Mutating a nanobody against an HD domain-containing protein

A tryptophan on a loop was the landmark of this site on an HD domain-containing protein from Clupeocephala. Nearby helices added further aromatic side chains and several charged ones. The binder was a 124-residue nanobody. All structures and outcomes described here were computed, and none was measured.

Target sequence: MKRLQVEHAPHCSHEAKLVKLADKLYNLRDLNRCTPVGWTAERVQDYFIWASEVVKGLRGTNPALEEKLDQLFQQRNVHI

Starting nanobody: QVQLVESGGSLVQPGGSLRLSCAASGRTDSIYTMGWFRQAPGKEREFVAAILRSLGFTNYADSAKGRFTLSRDNTKNTVYLQMNSLKPDDTAVYYCAASRSIGGVDDESRVDYWGQGTQVTVSS

Structure prediction before any mutation:
């Protein structure tokens, strides 16, 4: 699953890329607001790193969404 | 737009094992978390286990820890609940749950999609 999302991100339609960006933004904000039960800080960080790799495949789709995502990655010290 | 189909529910003796399956179909690329709840007669539905599809992180209710194992097959959009050392108290309808949120299935209010349920009965 995780590897498939990263590999597929650059090959989908513009509309699908917009949905993927919005989904990542929603999930990362939710993760910052409330850590899921049983998750460690390491799991949270691993998720942010994985999400940044998926977003790399979606660059050029929507600057506003990408900027908001980059702020979240920067807050977590994730290389973008 | 997402359909969840459970299978594997059965009658089993105390101490036995059972494996439940839940296959997701439809627009599954927006489903980040899958898991299981159960509802015993006269009780409220309760969380059993959840797995993050992307990274495979799992969480278990205290009643399931050490006895149940949740796993996934990403190529089939399917999750499996291996239940060992079954007790009469495990008798319930088991529901597959899926969420568009990372932590969504550990809280019933955040579940976006439910299966119809599969009956597990533990009795001698």
């Amino acid at each position: 699953m995780k590897r498939l999302q990263v590999e597929h991100a650059p090959h989908c339609s513009h509309e699908a890329k917009l949905v993927k960006l919005a989904d990542k933004l929603y999930n990362l904000r939710d993760l910052n607001r409330c850590t899921p039960v049983g998750w460690t800080a390491e799991r949270v960080q691993d998720y942010f790193i994985w999400a940044s790799e998926v977003v790399k495949g979606l660059r050029g789709t929507n600057p506003a969404l990408e900027e908001k995502l980059d702020q979240l990655f920067q807050q977590r010290n994730v290389h973008i | 737009q997402v359909q969840l189909v459970e299978s594997g529910g059965s009658l089993v003796q105390p101490g036995g094992s059972l494996r439940l399956s839940c296959a997701a179909s439809g627009r599954t690329d927006s489903i980040y978390t899958m898991g299981w709840f159960r509802q015993a007669p006269g009780k409220e539905r309760e969380f059993v286990a959840a797995i993050l599809r992307s990274l495979g992180f799992t969480n278990y209710a205290d009643s399931a820890k050490g006895r149940f194992t949740l796993s996934r097959d990403n190529t089939k959009n399917t999750v499996y609940l291996q239940m060992n050392s079954l007790k009469p108290d495990d008798t319930a309808v088991y529901y597959c749950a899926a969420s568009r949120s990372i932590g969504g299935v550990d809280d019933e209010s955040r579940v976006d999609y439910w299966g119809q349920g599969t009956q597990v009965t533990v009795s001698s």

Numbering is sequential along each chain, with no antibody scheme applied. At the start, the nanobody's CDR2 lay against target Trp39, Arg43, Tyr47 and Trp50, while CDR3 reached Trp39 and Tyr47 too, and CDR1 met Asp23 and Asn27. Each round mutated the best nanobody so far, called the template, and was compared with it.

1. Ser54Pro changed a CDR2 serine that packed against target Lys2 and Trp50 and shared a backbone hydrogen bond with Lys2. The mutation was predicted to be tolerated, with little change, and the template stayed. Proline kept the Trp50 contact but lost Lys2, while binder Tyr32 gained a hydrogen bond to target Lys24. The link to Lys2 appeared dispensable.

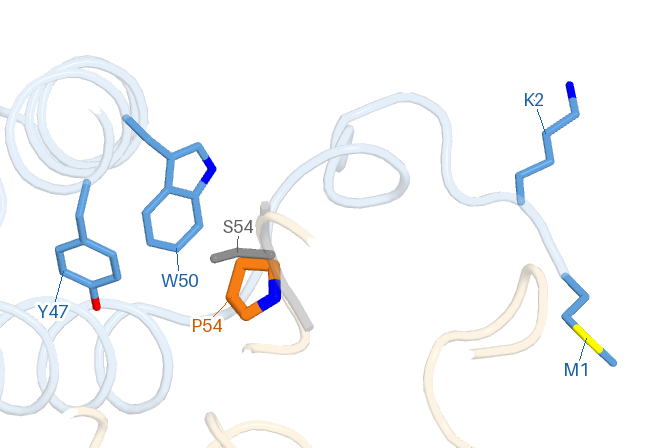
Ser54Pro near target Met1, Lys2, Tyr47 and Trp50, with the old side chain gray, the new one orange and target residues blue. In every panel, a dashed line is a polar contact in that particular model; a bond that most other predictions lack is treated as absent in the text.

2. Ser54Gly removed the side chain of that same serine beside target Lys2 and Trp50. Predicted affinity was about the same, so serine remained. Glycine only grazed Trp50, and binder Tyr32, Ile102 and Asp106 picked up contacts elsewhere. Since both a rigid and a flexible residue served, the position probably asked little of its occupant.

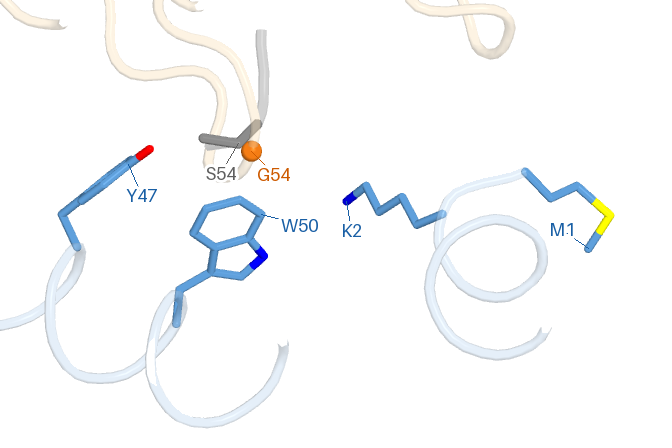
Ser54Gly near target Met1, Lys2, Tyr47 and Trp50.

3. Phe57Trp enlarged a CDR2 ring that rested on target Trp39 and Arg43. This was computed to be favorable and became the template. The indole kept both partners and also reached target Asp46 and Tyr47, while binder Asp106 now packed against target Val37. The broader ring likely covered more of the surface between the target's loop and helix.

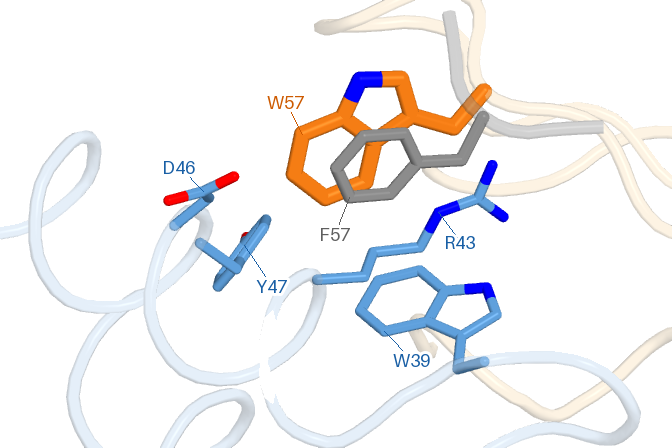
Phe57Trp with target Trp39, Arg43, Asp46 and Tyr47.

4. Tyr32Arg and Ile102Trp came together. In CDR1, Tyr32 had hydrogen-bonded to target Asp23 and lain against Asn27; in CDR3, Ile102 had touched target Asn27, Trp39 and Tyr47. Predicted affinity was far lower, and the pair was dropped. No reliable placement of the nanobody emerged. Tryptophan may have been too bulky there, but the two effects could not be separated.

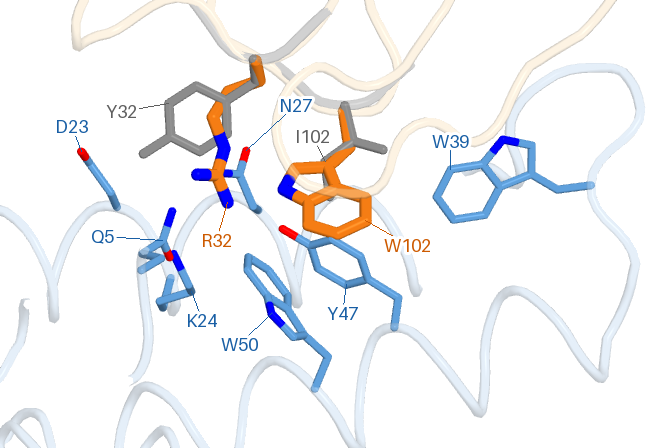
Tyr32Arg and Ile102Trp laid onto the template's pose, with target Asp23, Lys24, Asn27, Trp39 and Tyr47.

5. Trp57Tyr put a phenol in place of the indole spanning target Trp39, Arg43, Asp46 and Tyr47. The variant scored below the template, and tryptophan stayed. Its position on the target was uncertain, but the result agreed with the phenylalanine comparison: a single ring seemed to cover too little.

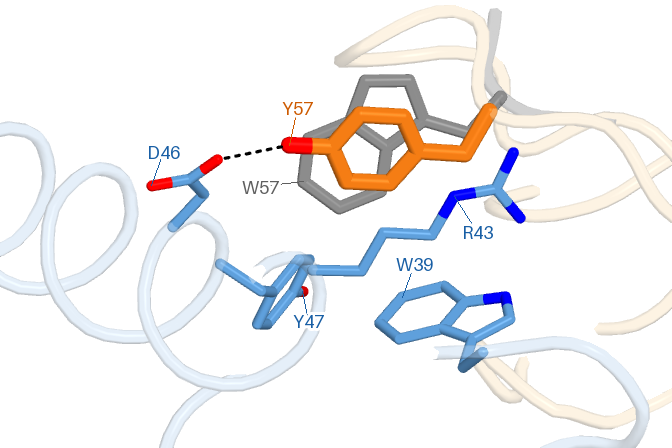
Trp57Tyr with target Trp39, Arg43, Asp46 and Tyr47.

6. Leu55Ile moved the branch point of a CDR2 side chain nestled against target Lys2, Tyr47 and Trp50. The mutation was expected to reduce affinity and was not kept. With no dependable pose, the reason was a guess: branching next to the backbone may have suited the loop or the aromatic surface less well.

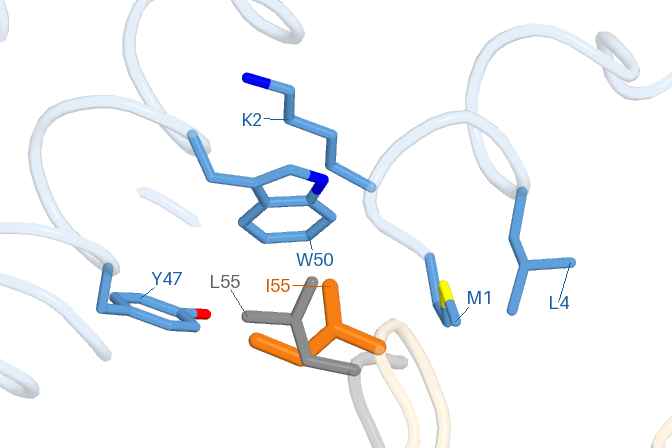
Leu55Ile near target Lys2, Leu4, Tyr47 and Trp50.

7. Leu55Gly took away the whole side chain lying against target Lys2, Tyr47 and Trp50. It was predicted to be severely damaging, and leucine remained. The binding mode was again unresolved. Together with isoleucine, this suggested that both the hydrophobic bulk and the shape of leucine mattered.

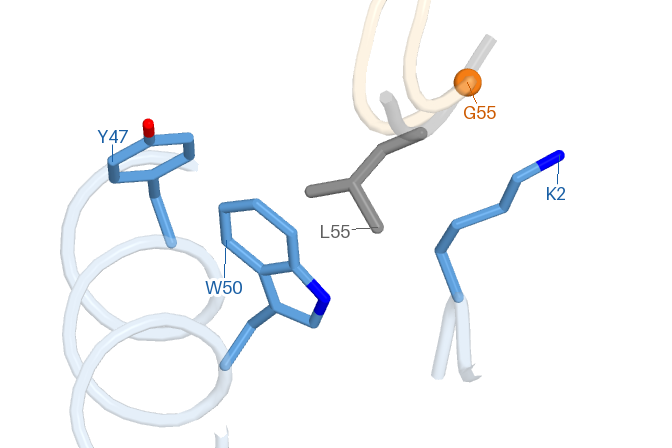
Leu55Gly laid onto the template's pose, with target Lys2, Tyr47 and Trp50.

8. Tyr32Glu replaced the CDR1 tyrosine that touched target Asp23 and Asn27 and hydrogen-bonded to the former. Predicted affinity was higher, and Glu32 joined Trp57 in the template. The glutamate merely brushed target Asn27 and Tyr47, but binder Arg100 formed a salt bridge with target Asp23. The benefit may have been indirect, with removal of the ring letting that arginine approach the acid.

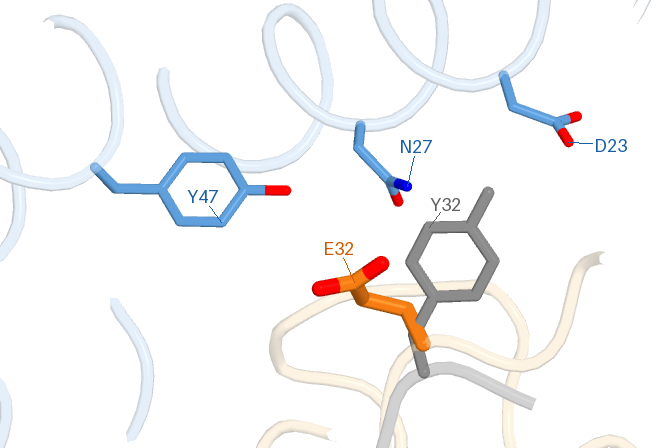
Tyr32Glu with target Asp23, Asn27 and Tyr47.

9. Arg110Asp reversed the charge of a CDR3 residue that formed a salt bridge with target Asp30. The variant scored far below the template and was discarded. Asp110 made no persistent target contact, and the bridge from binder Arg100 to target Asp23 vanished too. An acid facing Asp30 was presumably repelled, which may have unsettled the rest of the loop.

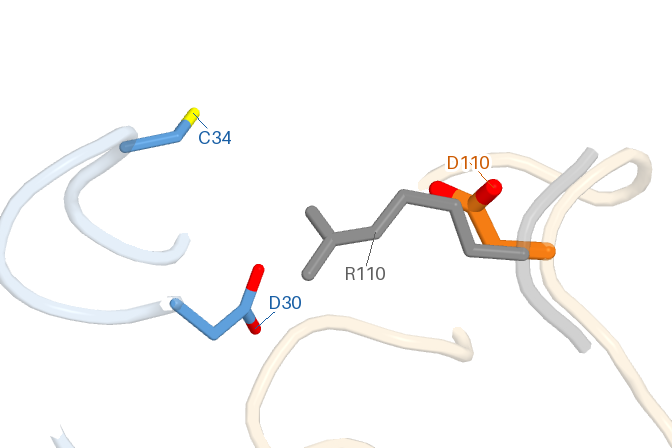
Arg110Asp near target Asp30 and Cys34.

10. Leu52Phe and Gly103Tyr introduced two rings. Leu52 in CDR2 had packed against target Trp39 and Tyr47, and Gly103 in CDR3 had skimmed target Asp30 and Pro36. The pair was computed to be strongly unfavorable and was set aside. Yet Phe52 added target Trp50, and Tyr103 lay against target Pro36, Asp30 and Cys34, hydrogen-bonding to the backbone of the last two. Binder Thr58 lost its backbone hydrogen bond to target Arg43, but contacts mostly grew and did not explain the result.

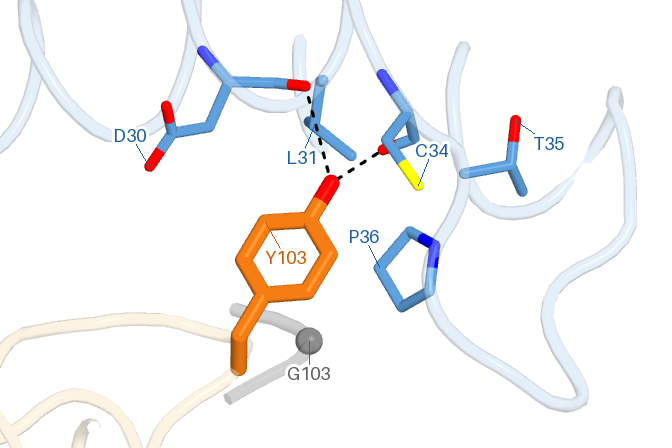
Gly103Tyr with target Asp30, Leu31, Cys34, Thr35 and Pro36.

11. Ser30His altered a CDR1 serine in only glancing contact with target Asp23. Predicted affinity was essentially unchanged, and so was the template. Histidine found no stable partner, as might be expected at the rim of the interface.

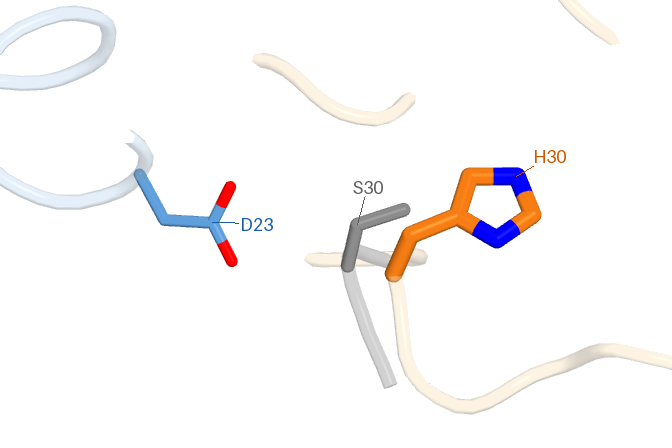
Ser30His near target Asp23.

12. Gly103Asp placed an acid where the CDR3 glycine passed close to target Asp30 and Pro36. It was expected to reduce affinity sharply, so glycine stayed. The nanobody could not be placed with confidence. Repulsion by Asp30 was plausible, though the earlier tyrosine variant left open that any side chain crowded this spot or strained the loop.

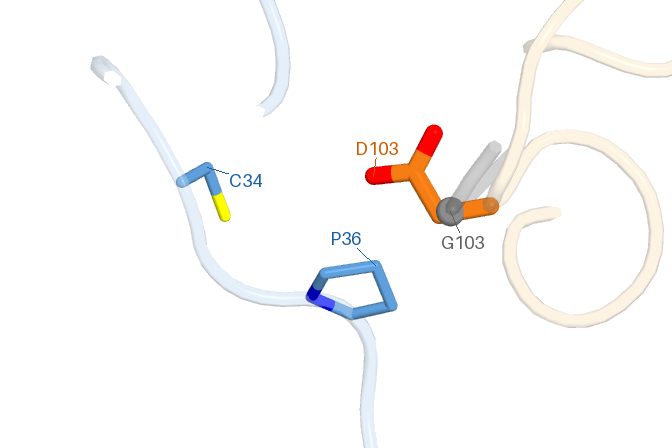
Gly103Asp near target Cys34 and Pro36.

13. Asp106Gln neutralized a CDR3 residue that touched target Val37 and hydrogen-bonded to its backbone. The variant scored level with the template and was not adopted. Glutamine preserved both interactions and added target Pro36, while binder Arg100 gained a backbone hydrogen bond to target Asn27. The negative charge seemed unnecessary.

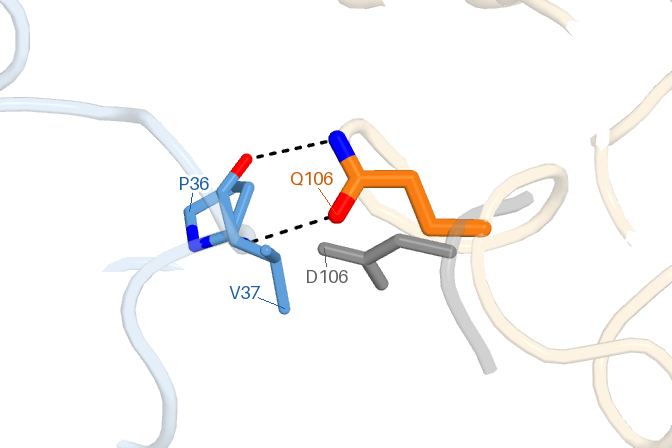
Asp106Gln with target Pro36 and Val37.

14. Leu52Phe was paired with Ser101Asp. The leucine had rested on target Trp39 and Tyr47, and the CDR3 serine had hydrogen-bonded to target Tyr26. The combination was predicted to be very damaging and was dropped. No trustworthy pose was found. Phe52 had now appeared in two poor variants, but never alone, and a new acid near target Asp30 was just as plausible a cause.

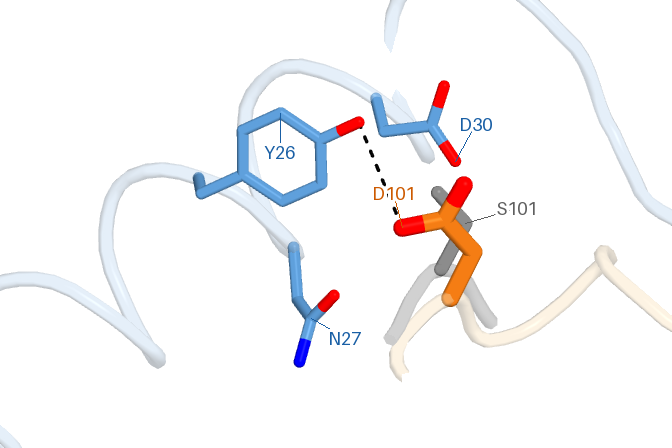
Ser101Asp with target Tyr26, Asn27 and Asp30.

15. Trp57Ile substituted an aliphatic side chain for the indole covering target Trp39, Arg43, Asp46 and Tyr47. Predicted affinity was much lower, and tryptophan was retained. The pose was undetermined, but the drop exceeded that for tyrosine, suggesting a need for a broad aromatic face beyond simple hydrophobicity.

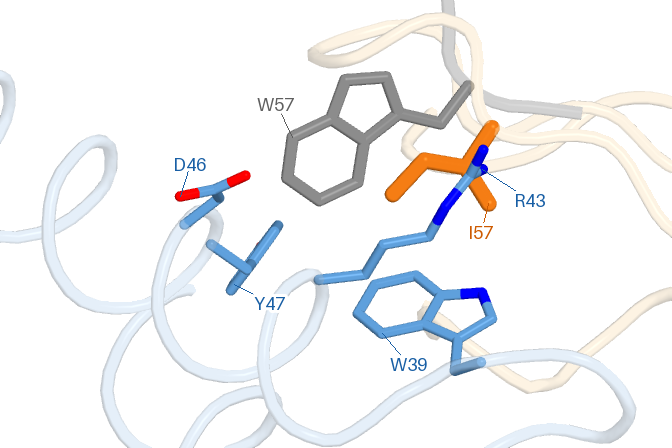
Trp57Ile with target Trp39, Arg43, Asp46 and Tyr47.

16. Ile102Val and Asp106Leu both lay in CDR3. Ile102 had packed against target Asn27, Leu31, Trp39 and Tyr47, while Asp106 had touched target Val37 and hydrogen-bonded to its backbone. The pair was predicted to be advantageous and became the template. Val102 kept all those partners and added a backbone hydrogen bond to Asn27; Leu106 kept only the packing on Val37. Binder Arg100 also bonded to Asn27 through its backbone, binder Ser30 hydrogen-bonded to target Asp23, and binder Asn59 traded Val37 for target Arg43. Valine may have let the loop sit closer, and leucine may have suited its nonpolar neighbor, but neither was tested alone.

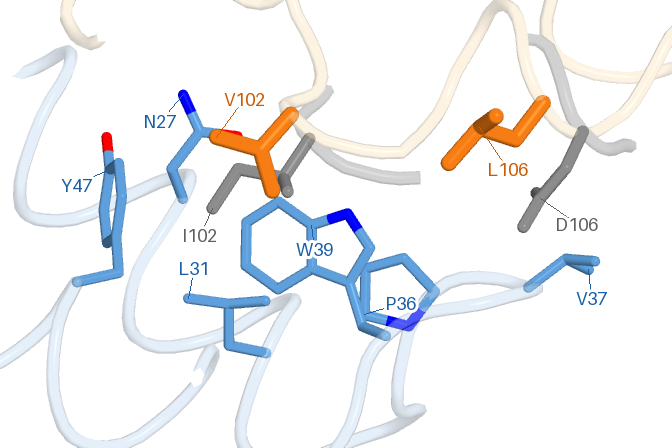
Ile102Val and Asp106Leu with target Asn27, Leu31, Pro36, Val37, Trp39 and Tyr47.

The best design overall carried Tyr32Glu, Phe57Trp, Ile102Val and Asp106Leu. It scored far above the starting nanobody, with a confidently predicted interface.

Final nanobody: QVQLVESGGSLVQPGGSLRLSCAASGRTDSIETMGWFRQAPGKEREFVAAILRSLGWTNYADSAKGRFTLSRDNTKNTVYLQMNSLKPDDTAVYYCAASRSVGGVLDESRVDYWGQGTQVTVSS

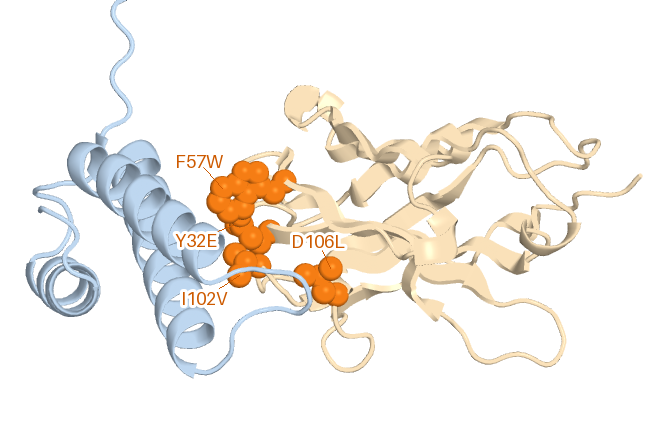
The final complex, with the target pale blue, the binder pale orange and the side chains that differ from the start as orange spheres.

The predictions favored well-fitted hydrophobic cover for the target's Trp39, Tyr47 and Trp50. On the binder, that meant a large aromatic at 57, leucine at 55, leucine kept at 52 and a compact aliphatic at 102. Leucine at 106 accompanied the last gain, whereas positions 30 and 54 accepted the substitutions tried.

The target's acidic patch favored a positive partner and hydrogen-bond donors, with binder Arg110 and Ser101 both engaging target Asp30. The binder's backbone at 100 and 102 met target Asn27. Glutamate was preferred to tyrosine at binder position 32, although the salt bridge that arrived with it was absent from the final interface.

The predictions argued against shrinking binder residues 55 or 57, reshaping Leu55, and putting acids at 103 or 110. Rings at 52, 102 and 103, arginine at 32 and an acid at 101 were suspect, though seen only in pairs. Extra contacts alone did not guarantee higher predicted affinity.